# Side-chain swaps in a minibinder against a Bacillaceae PRD domain-containing protein

The target was a PRD domain-containing protein from Bacillaceae, possibly represented here by a single domain.

Target sequence: MELQELENRLNILLEQEVIDEHAYAVTIDAYKEVINLLNIERLEQGEMLFTHLPMALTRIGNGEEVEGPDSGMMQEVKNSSNYPKAKSLLGFVERNWVKSLPQEEKDFLKLHFTNVLNINEGVK

The binder was a 64-residue minibinder with this starting sequence: MKKKKTEEQNKKMMELIKEFVDDFDKAKIRIMNRKDSSDFILNSIIFTELKYYIRELKPLLKKL

The mostly helical site on the target combined nonpolar side chains (L13, M48, M55, M73, F108, L111) with histidines (H52, H112) and charged residues (R9, R59, E67, E76). The binder met it with two helices, helix 1 passing target R9 and M48, and helix 2 running from target E76 to V18.

Every structure and outcome below was computed, and none was measured. Each step applied its swaps to the baseline, the best design up to that point.

## Step 1: A27F/E49S

Binder A27, in helix 1, touched target M48, while E49, in helix 2, lay against target M48 and F108 and hydrogen-bonded to H112. The variant's predicted affinity was higher than that of the starting design, and it became the baseline.

In a shifted pose, F27 reached target M48 and H112, S49 kept the hydrogen bond, and binder S37 gained one to target E76. Adding a ring and removing a carboxylate probably suited this largely nonpolar patch, although neither swap was tested alone.

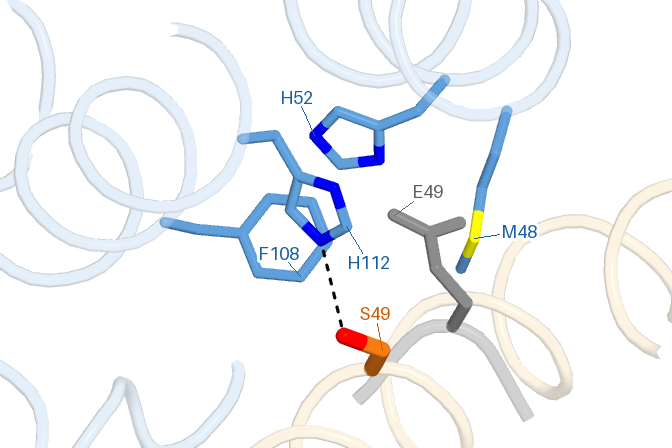
E49S beside target M48, F108 and H112, with the old side chain in gray, the new one in orange and target residues in blue. The close-ups each come from a single predicted structure, whose polar contacts are dashed; a bond that most other predictions lack is treated as absent in the text.

## Step 2: K5F/R30Q/L60Q

Binder loop residue K5 grazed target Q16, R30 in helix 1 contacted target Q45 and I119, and L60 in helix 2 met target V18. Carrying these swaps, the binder was predicted to bind worse than the baseline.

F5 settled against target Q16, Q30 hydrogen-bonded to target Q45 but left I119, and Q60 stayed on target V18. The pose moved, separating binder F27 from target H112, which may have offset the new contacts.

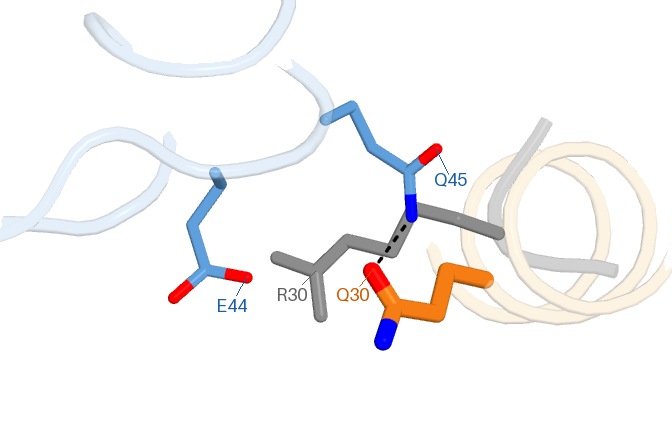
R30Q near target E44 and Q45, with the old binder superimposed on the new pose.

## Step 3: I45L/Y52H/L60E

Along binder helix 2, I45 touched target M73 and L111, and L60 touched target V18. Y52 contacted target H52, V66, F108 and the E104 backbone. With the three swaps, the complex was predicted to form less readily.

L45 traded target M73 for N115. The new histidine hydrogen-bonded to target H52 but lost V66 and E104, and E60 placed a charge against target V18. Poorer nonpolar packing was a plausible cause.

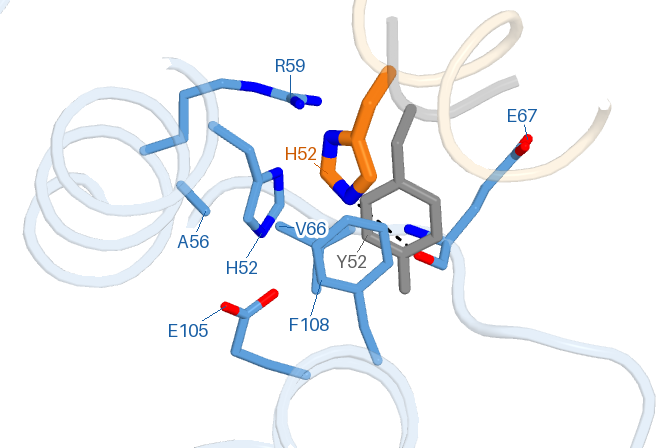
Y52H among target H52, R59, V66 and F108.

## Step 4: L16V/R34H/E56V

Binder L16, in helix 1, rested on target R9, I12 and L13, and loop residue R34 grazed target E76. In helix 2, E56 formed a salt bridge with target R59, hydrogen-bonded to H52 and touched M55. The combination severely impaired predicted binding.

The variant could not be placed reliably, so its contacts were unknown. Valine would shorten the reach of position 16 and could make neither polar bond at 56.

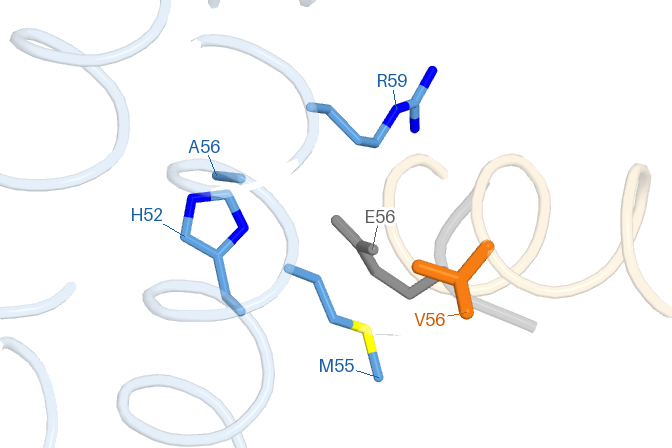
E56V with target H52, M55 and R59.

## Step 5: K26S/K35A

Binder K26, in helix 1, only brushed target Q45, and K35, in the loop, had no lasting target contact. With K26S/K35A, the binder was expected to bind far less avidly.

No dependable model of the complex emerged. The sparse contacts of the two lysines did not explain so large a loss.

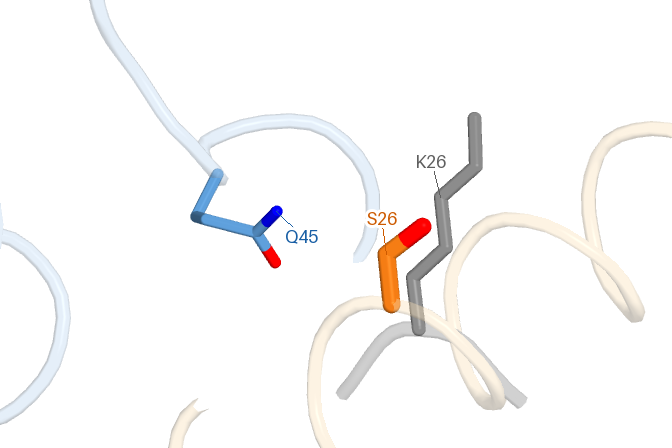
K26S next to target Q45.

## Step 6: K26E/I45F/K51M

Binder K26 skimmed target Q45, I45 lay on target M73 and L111, and K51, in helix 2, formed a salt bridge with target E67. In terms of predicted binding, the variant was impaired.

The pose shifted, leaving E26 without a regular partner, F45 on target N115 and M51 scarcely reaching target E67. The lost salt bridge and a poor fit of the larger ring may both have contributed.

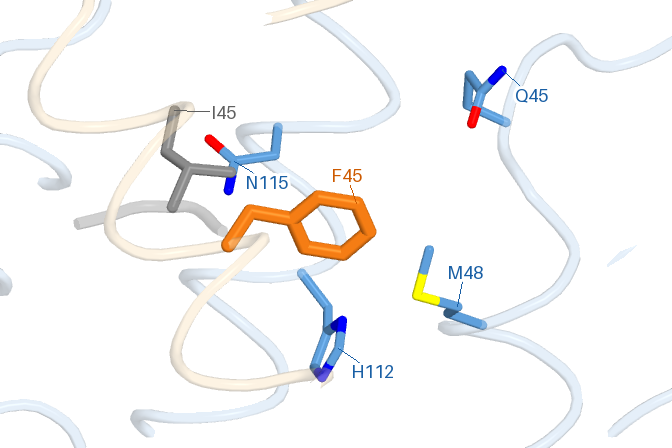
I45F near target M48, H112 and N115, with the old binder superimposed on the new pose.

## Step 7: L16A/E19F/F24M

In binder helix 1, L16 contacted target R9, I12 and L13, E19 paired with target R9, and F24 touched target M48. The variant's computed affinity was far below that of the baseline.

Its position on the target was unresolved. Trimming the leucine and removing the carboxylate together probably stripped both packing and charge pairing from around target R9.

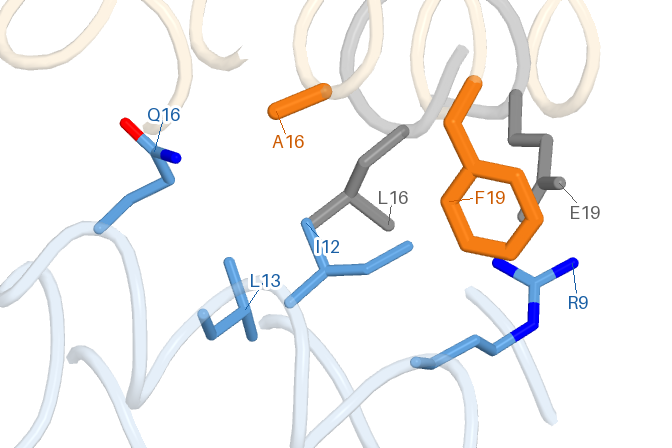
L16A and E19F with target R9, I12, L13 and Q16.

## Step 8: F20L/I31S/T48W

In binder helix 1, F20 rested on target T51 and I31 grazed target N115. T48, in helix 2, met target P69 and M73. Carrying these swaps, the binder was predicted to bind far worse.

No reliable arrangement was found. Tryptophan may have been too bulky for the threonine's space, while the other two swaps removed nonpolar surface from helix 1.

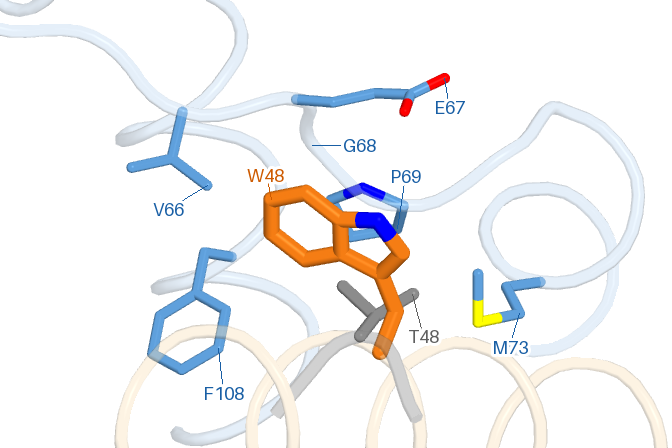
T48W near target P69, M73 and F108, with the variant superimposed on the earlier design's pose.

## Step 9: E19D/S37T/E56L

Binder E19 paired with target R9, loop residue S37 hydrogen-bonded to target E76, and E56 engaged target H52, M55 and R59. After these swaps, the complex was expected to form less readily.

The shorter D19 hardly reached target R9, and T37 lost the hydrogen bond. L56 still touched target H52 and M55, but without polar bonds. Each swap thus removed a polar interaction, the likely reason for the decline.

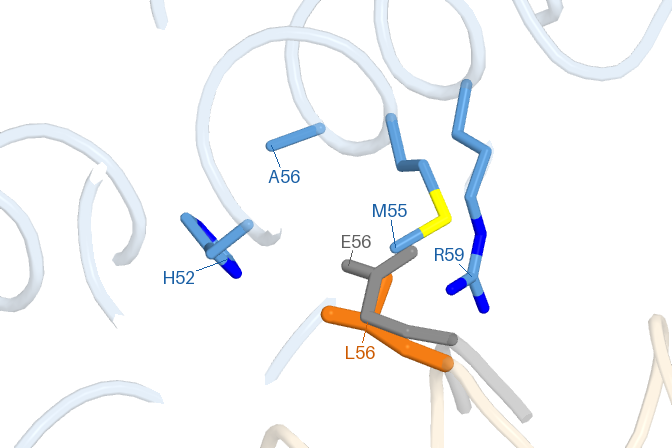
E56L beside target H52, M55 and R59.

## Step 10: F24I/I31T

In binder helix 1, F24 lay against target M48, and I31 made marginal contact with target N115. The pair of swaps impaired modelled binding.

I24 only brushed target M48, and T31 grazed target E76. Binder K26 and K28 gained backbone hydrogen bonds with target Q45, but binder S49 and Y52 each lost a hydrogen bond. Isoleucine probably covered the target methionine less well than the ring had.

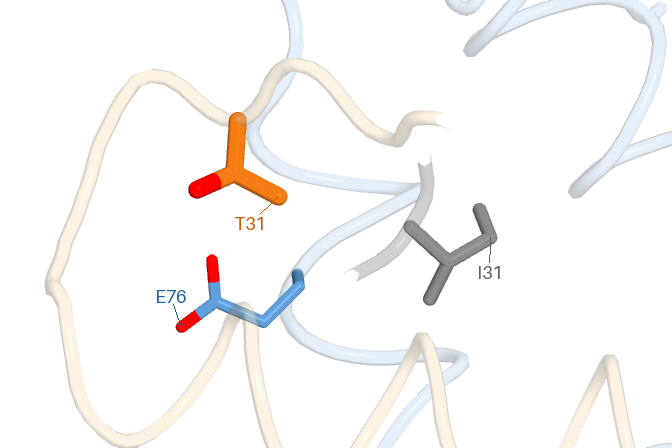
I31T near target E76, with the old binder superimposed on the new pose.

## Step 11: F20W/S37G/P59K

Binder F20 touched target T51, S37 hydrogen-bonded to target E76, and P59, in helix 2, had no persistent target contact. With these swaps, the binder was predicted to bind much less avidly.

The model gave no trustworthy placement. Tryptophan may have crowded position 20, and glycine would have removed the serine hydroxyl while loosening the loop.

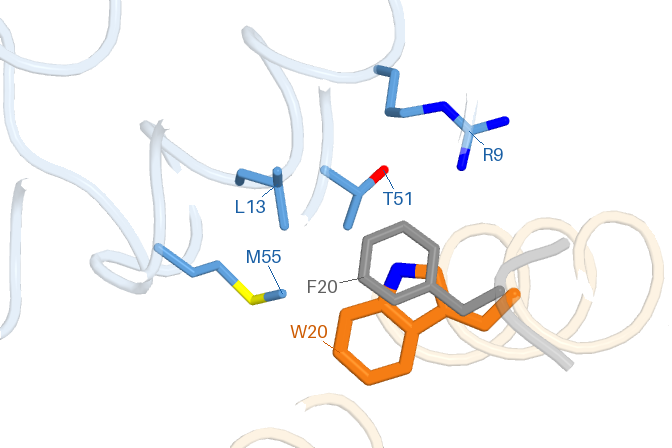
F20W with target R9, L13, T51 and M55.

## Step 12: M13W/D23E/I45A

In binder helix 1, M13 touched target Q16, and D23 paired with target R9 close to the like-charged E47. Binder I45 contacted target M73 and L111. Predicted binding was greatly impaired.

No new contacts could be assigned with confidence. Alanine probably left a gap at 45, although the bulky tryptophan or a longer acid beside target E47 could also have been responsible.

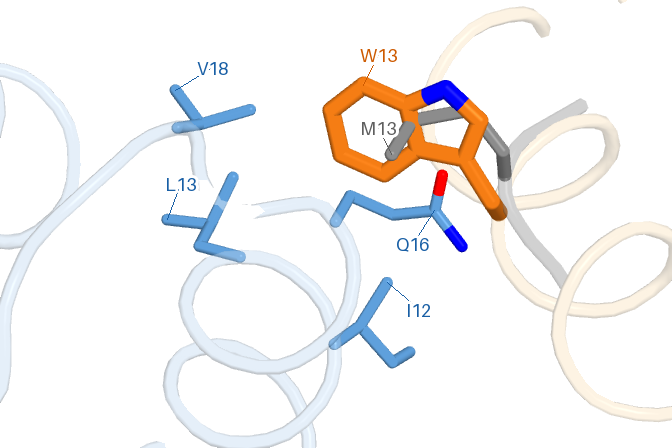
M13W with target I12, L13, Q16 and V18.

## Step 13: Q9E/F40K/Y53F

Binder Q9, in helix 1, grazed target Q16, while F40 and Y53, in helix 2, had no consistent target contact. The variant's predicted affinity exceeded that of the baseline, and all three swaps were carried forward.

E9 still only grazed target Q16, and K40 and F53 gained no regular partners. Binder E56 added packing against target H52, but the contacts did not clearly explain the gain.

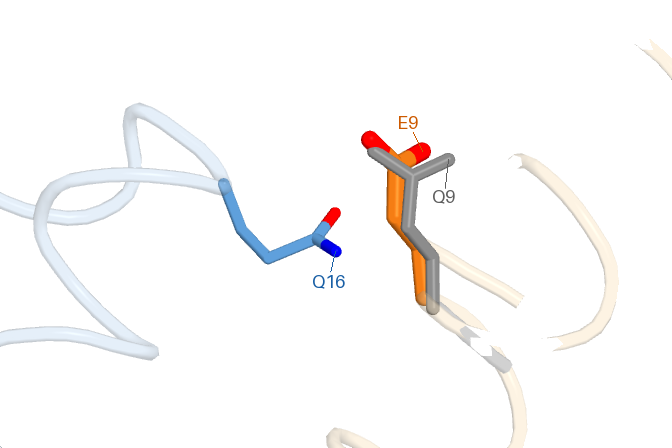
Q9E next to target Q16.

## Step 14: F27L/I45K

Binder F27 lay against target M48 and H112, and I45 against target M73 and L111. Carrying F27L/I45K, the binder was computed to bind worse than the baseline.

L27 merely skimmed target Q45 and M48. K45 kept target M73, lost L111 and formed a salt bridge with E76, while binder R34 lost its own bridge to that residue. The variant apparently gave up packing only to exchange one ion pair for another.

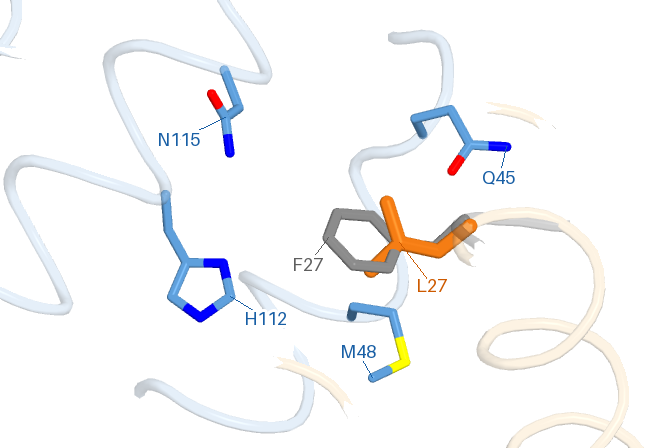
F27L among target Q45, M48, H112 and N115.

## Step 15: F20Y/E56K

Binder F20 now contacted target R9 and T51, and E56 engaged target H52 and M55 while pairing with R59. With both swaps, the complex was predicted to form far less readily.

The binding geometry was uncertain. Lysine at 56 would face the like charge of target R59, and the tyrosine hydroxyl may have been hard to accommodate at 20.

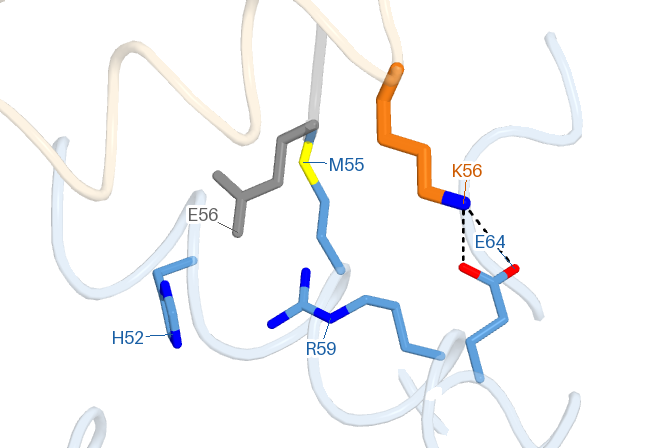
E56K with target H52, M55, R59 and E64.

## Step 16: R34K/I45V/E56Q

Binder R34 and E56 formed salt bridges with target E76 and R59, respectively, and I45 touched target M73 and L111. These conservative swaps impaired predicted binding.

K34 scarcely reached target E76, and V45 lost target L111. Q56 stayed against target H52 and M55 without the salt bridge or hydrogen bond. Because glutamine nearly matches glutamate in size, this suggested that charge mattered at 56, though all three losses could have contributed.

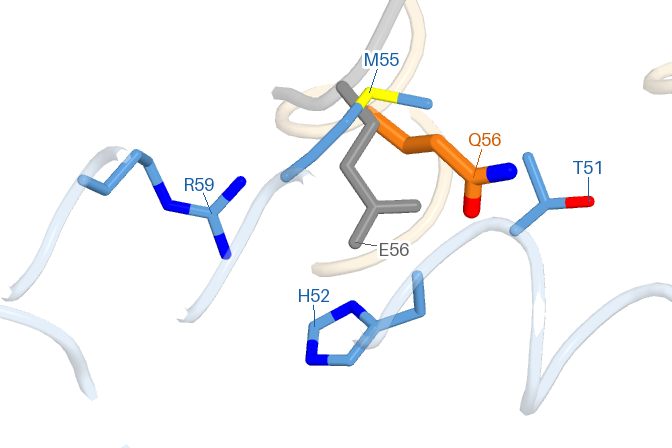
E56Q beside target T51, H52, M55 and R59.

## Step 17: Y52R/L60V

Binder Y52 sat against target H52, V66 and F108, and L60 against target V18. With Y52R/L60V, the binder was expected to bind far less avidly.

V60 kept its contact. R52 gained a salt bridge to target E105 and a hydrogen bond to the E67 backbone, but left target H52. Binder R34 and S37 also lost their bonds to target E76. The new polar bonds apparently could not repay these losses or the cost of a charge beside nonpolar residues.

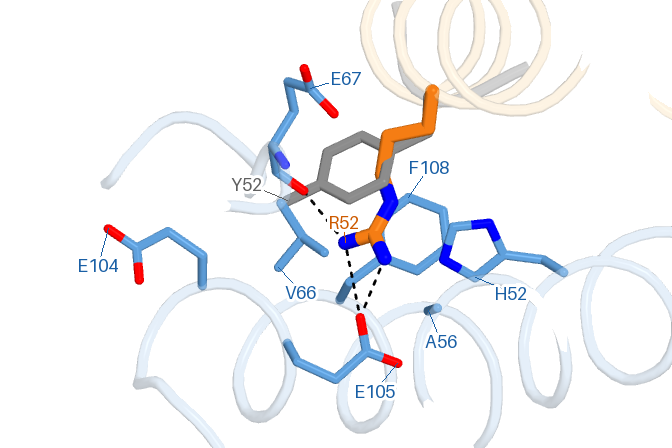
Y52R among target H52, V66, E67, E105 and F108.

## Step 18: M13T/R30N/Y52M

Binder M13 touched target Q16, R30 met target Q45 and I119, and Y52 contacted target H52, V66 and F108. Predicted binding improved, and the variant became the baseline.

T13 only brushed target Q16, and N30 kept both partners. M52 retained the tyrosine's partners and added target R59, while binder R55 gained bonds to target E64 and the E65 backbone. Flexible, uncharged methionine may have fitted this patch better, but its effect was not isolated.

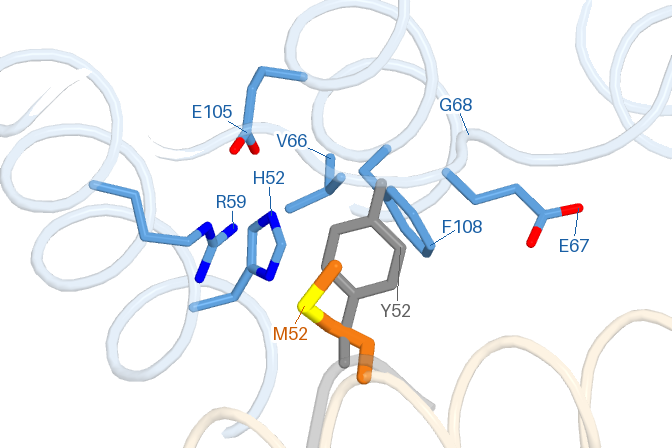
Y52M among target H52, R59, V66 and F108.

## The design carrying Q9E/M13T/A27F/R30N/F40K/E49S/Y52M/Y53F

The best design combined the swaps of steps 1, 13 and 18. It was predicted to bind far better than the starting design, and its interface was modelled with confidence.

Final sequence: MKKKKTEEENKKTMELIKEFVDDFDKFKINIMNRKDSSDKILNSIIFTSLKMFIRELKPLLKKL

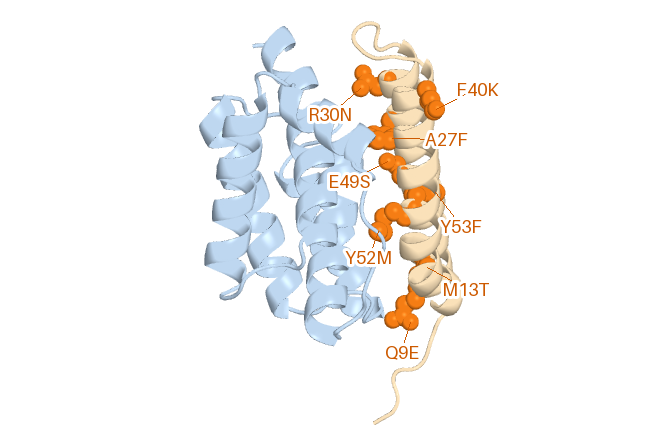
The whole final complex, with the target in pale blue, the binder in pale orange and side chains that differ from the start as orange spheres.

## What the predictions favored

Because swaps always came in groups, the preferences at individual positions were inferred. On binder helix 1, the predictions favored substantial nonpolar side chains: L16 against target I12 and L13, F20 against target L13 and T51, and F24 and F27 around target M48. Binder E19 and D23 supplied acids for target R9. Every variant that shortened L16 or replaced F20 with leucine, tryptophan or tyrosine fared far worse.

On helix 2, they favored isoleucine at 45 to span target M73 and L111, small residues at 48 and 49, methionine at 52 against target H52, V66 and F108, and leucine at 60 beside target V18. Glutamate at 56 tied target H52 and R59 to the binder, and every variant replacing it lost predicted affinity. Binder S37, K51 and R55 complemented target E76, E67 and E64, respectively.

The predictions disfavored designs that broke these polar pairings, put a positive charge at binder positions 45, 52 or 56, added a bulky ring at 45 or 48, or removed the rings covering target M48. A new salt bridge did not rescue the variants that gave up existing packing to make it.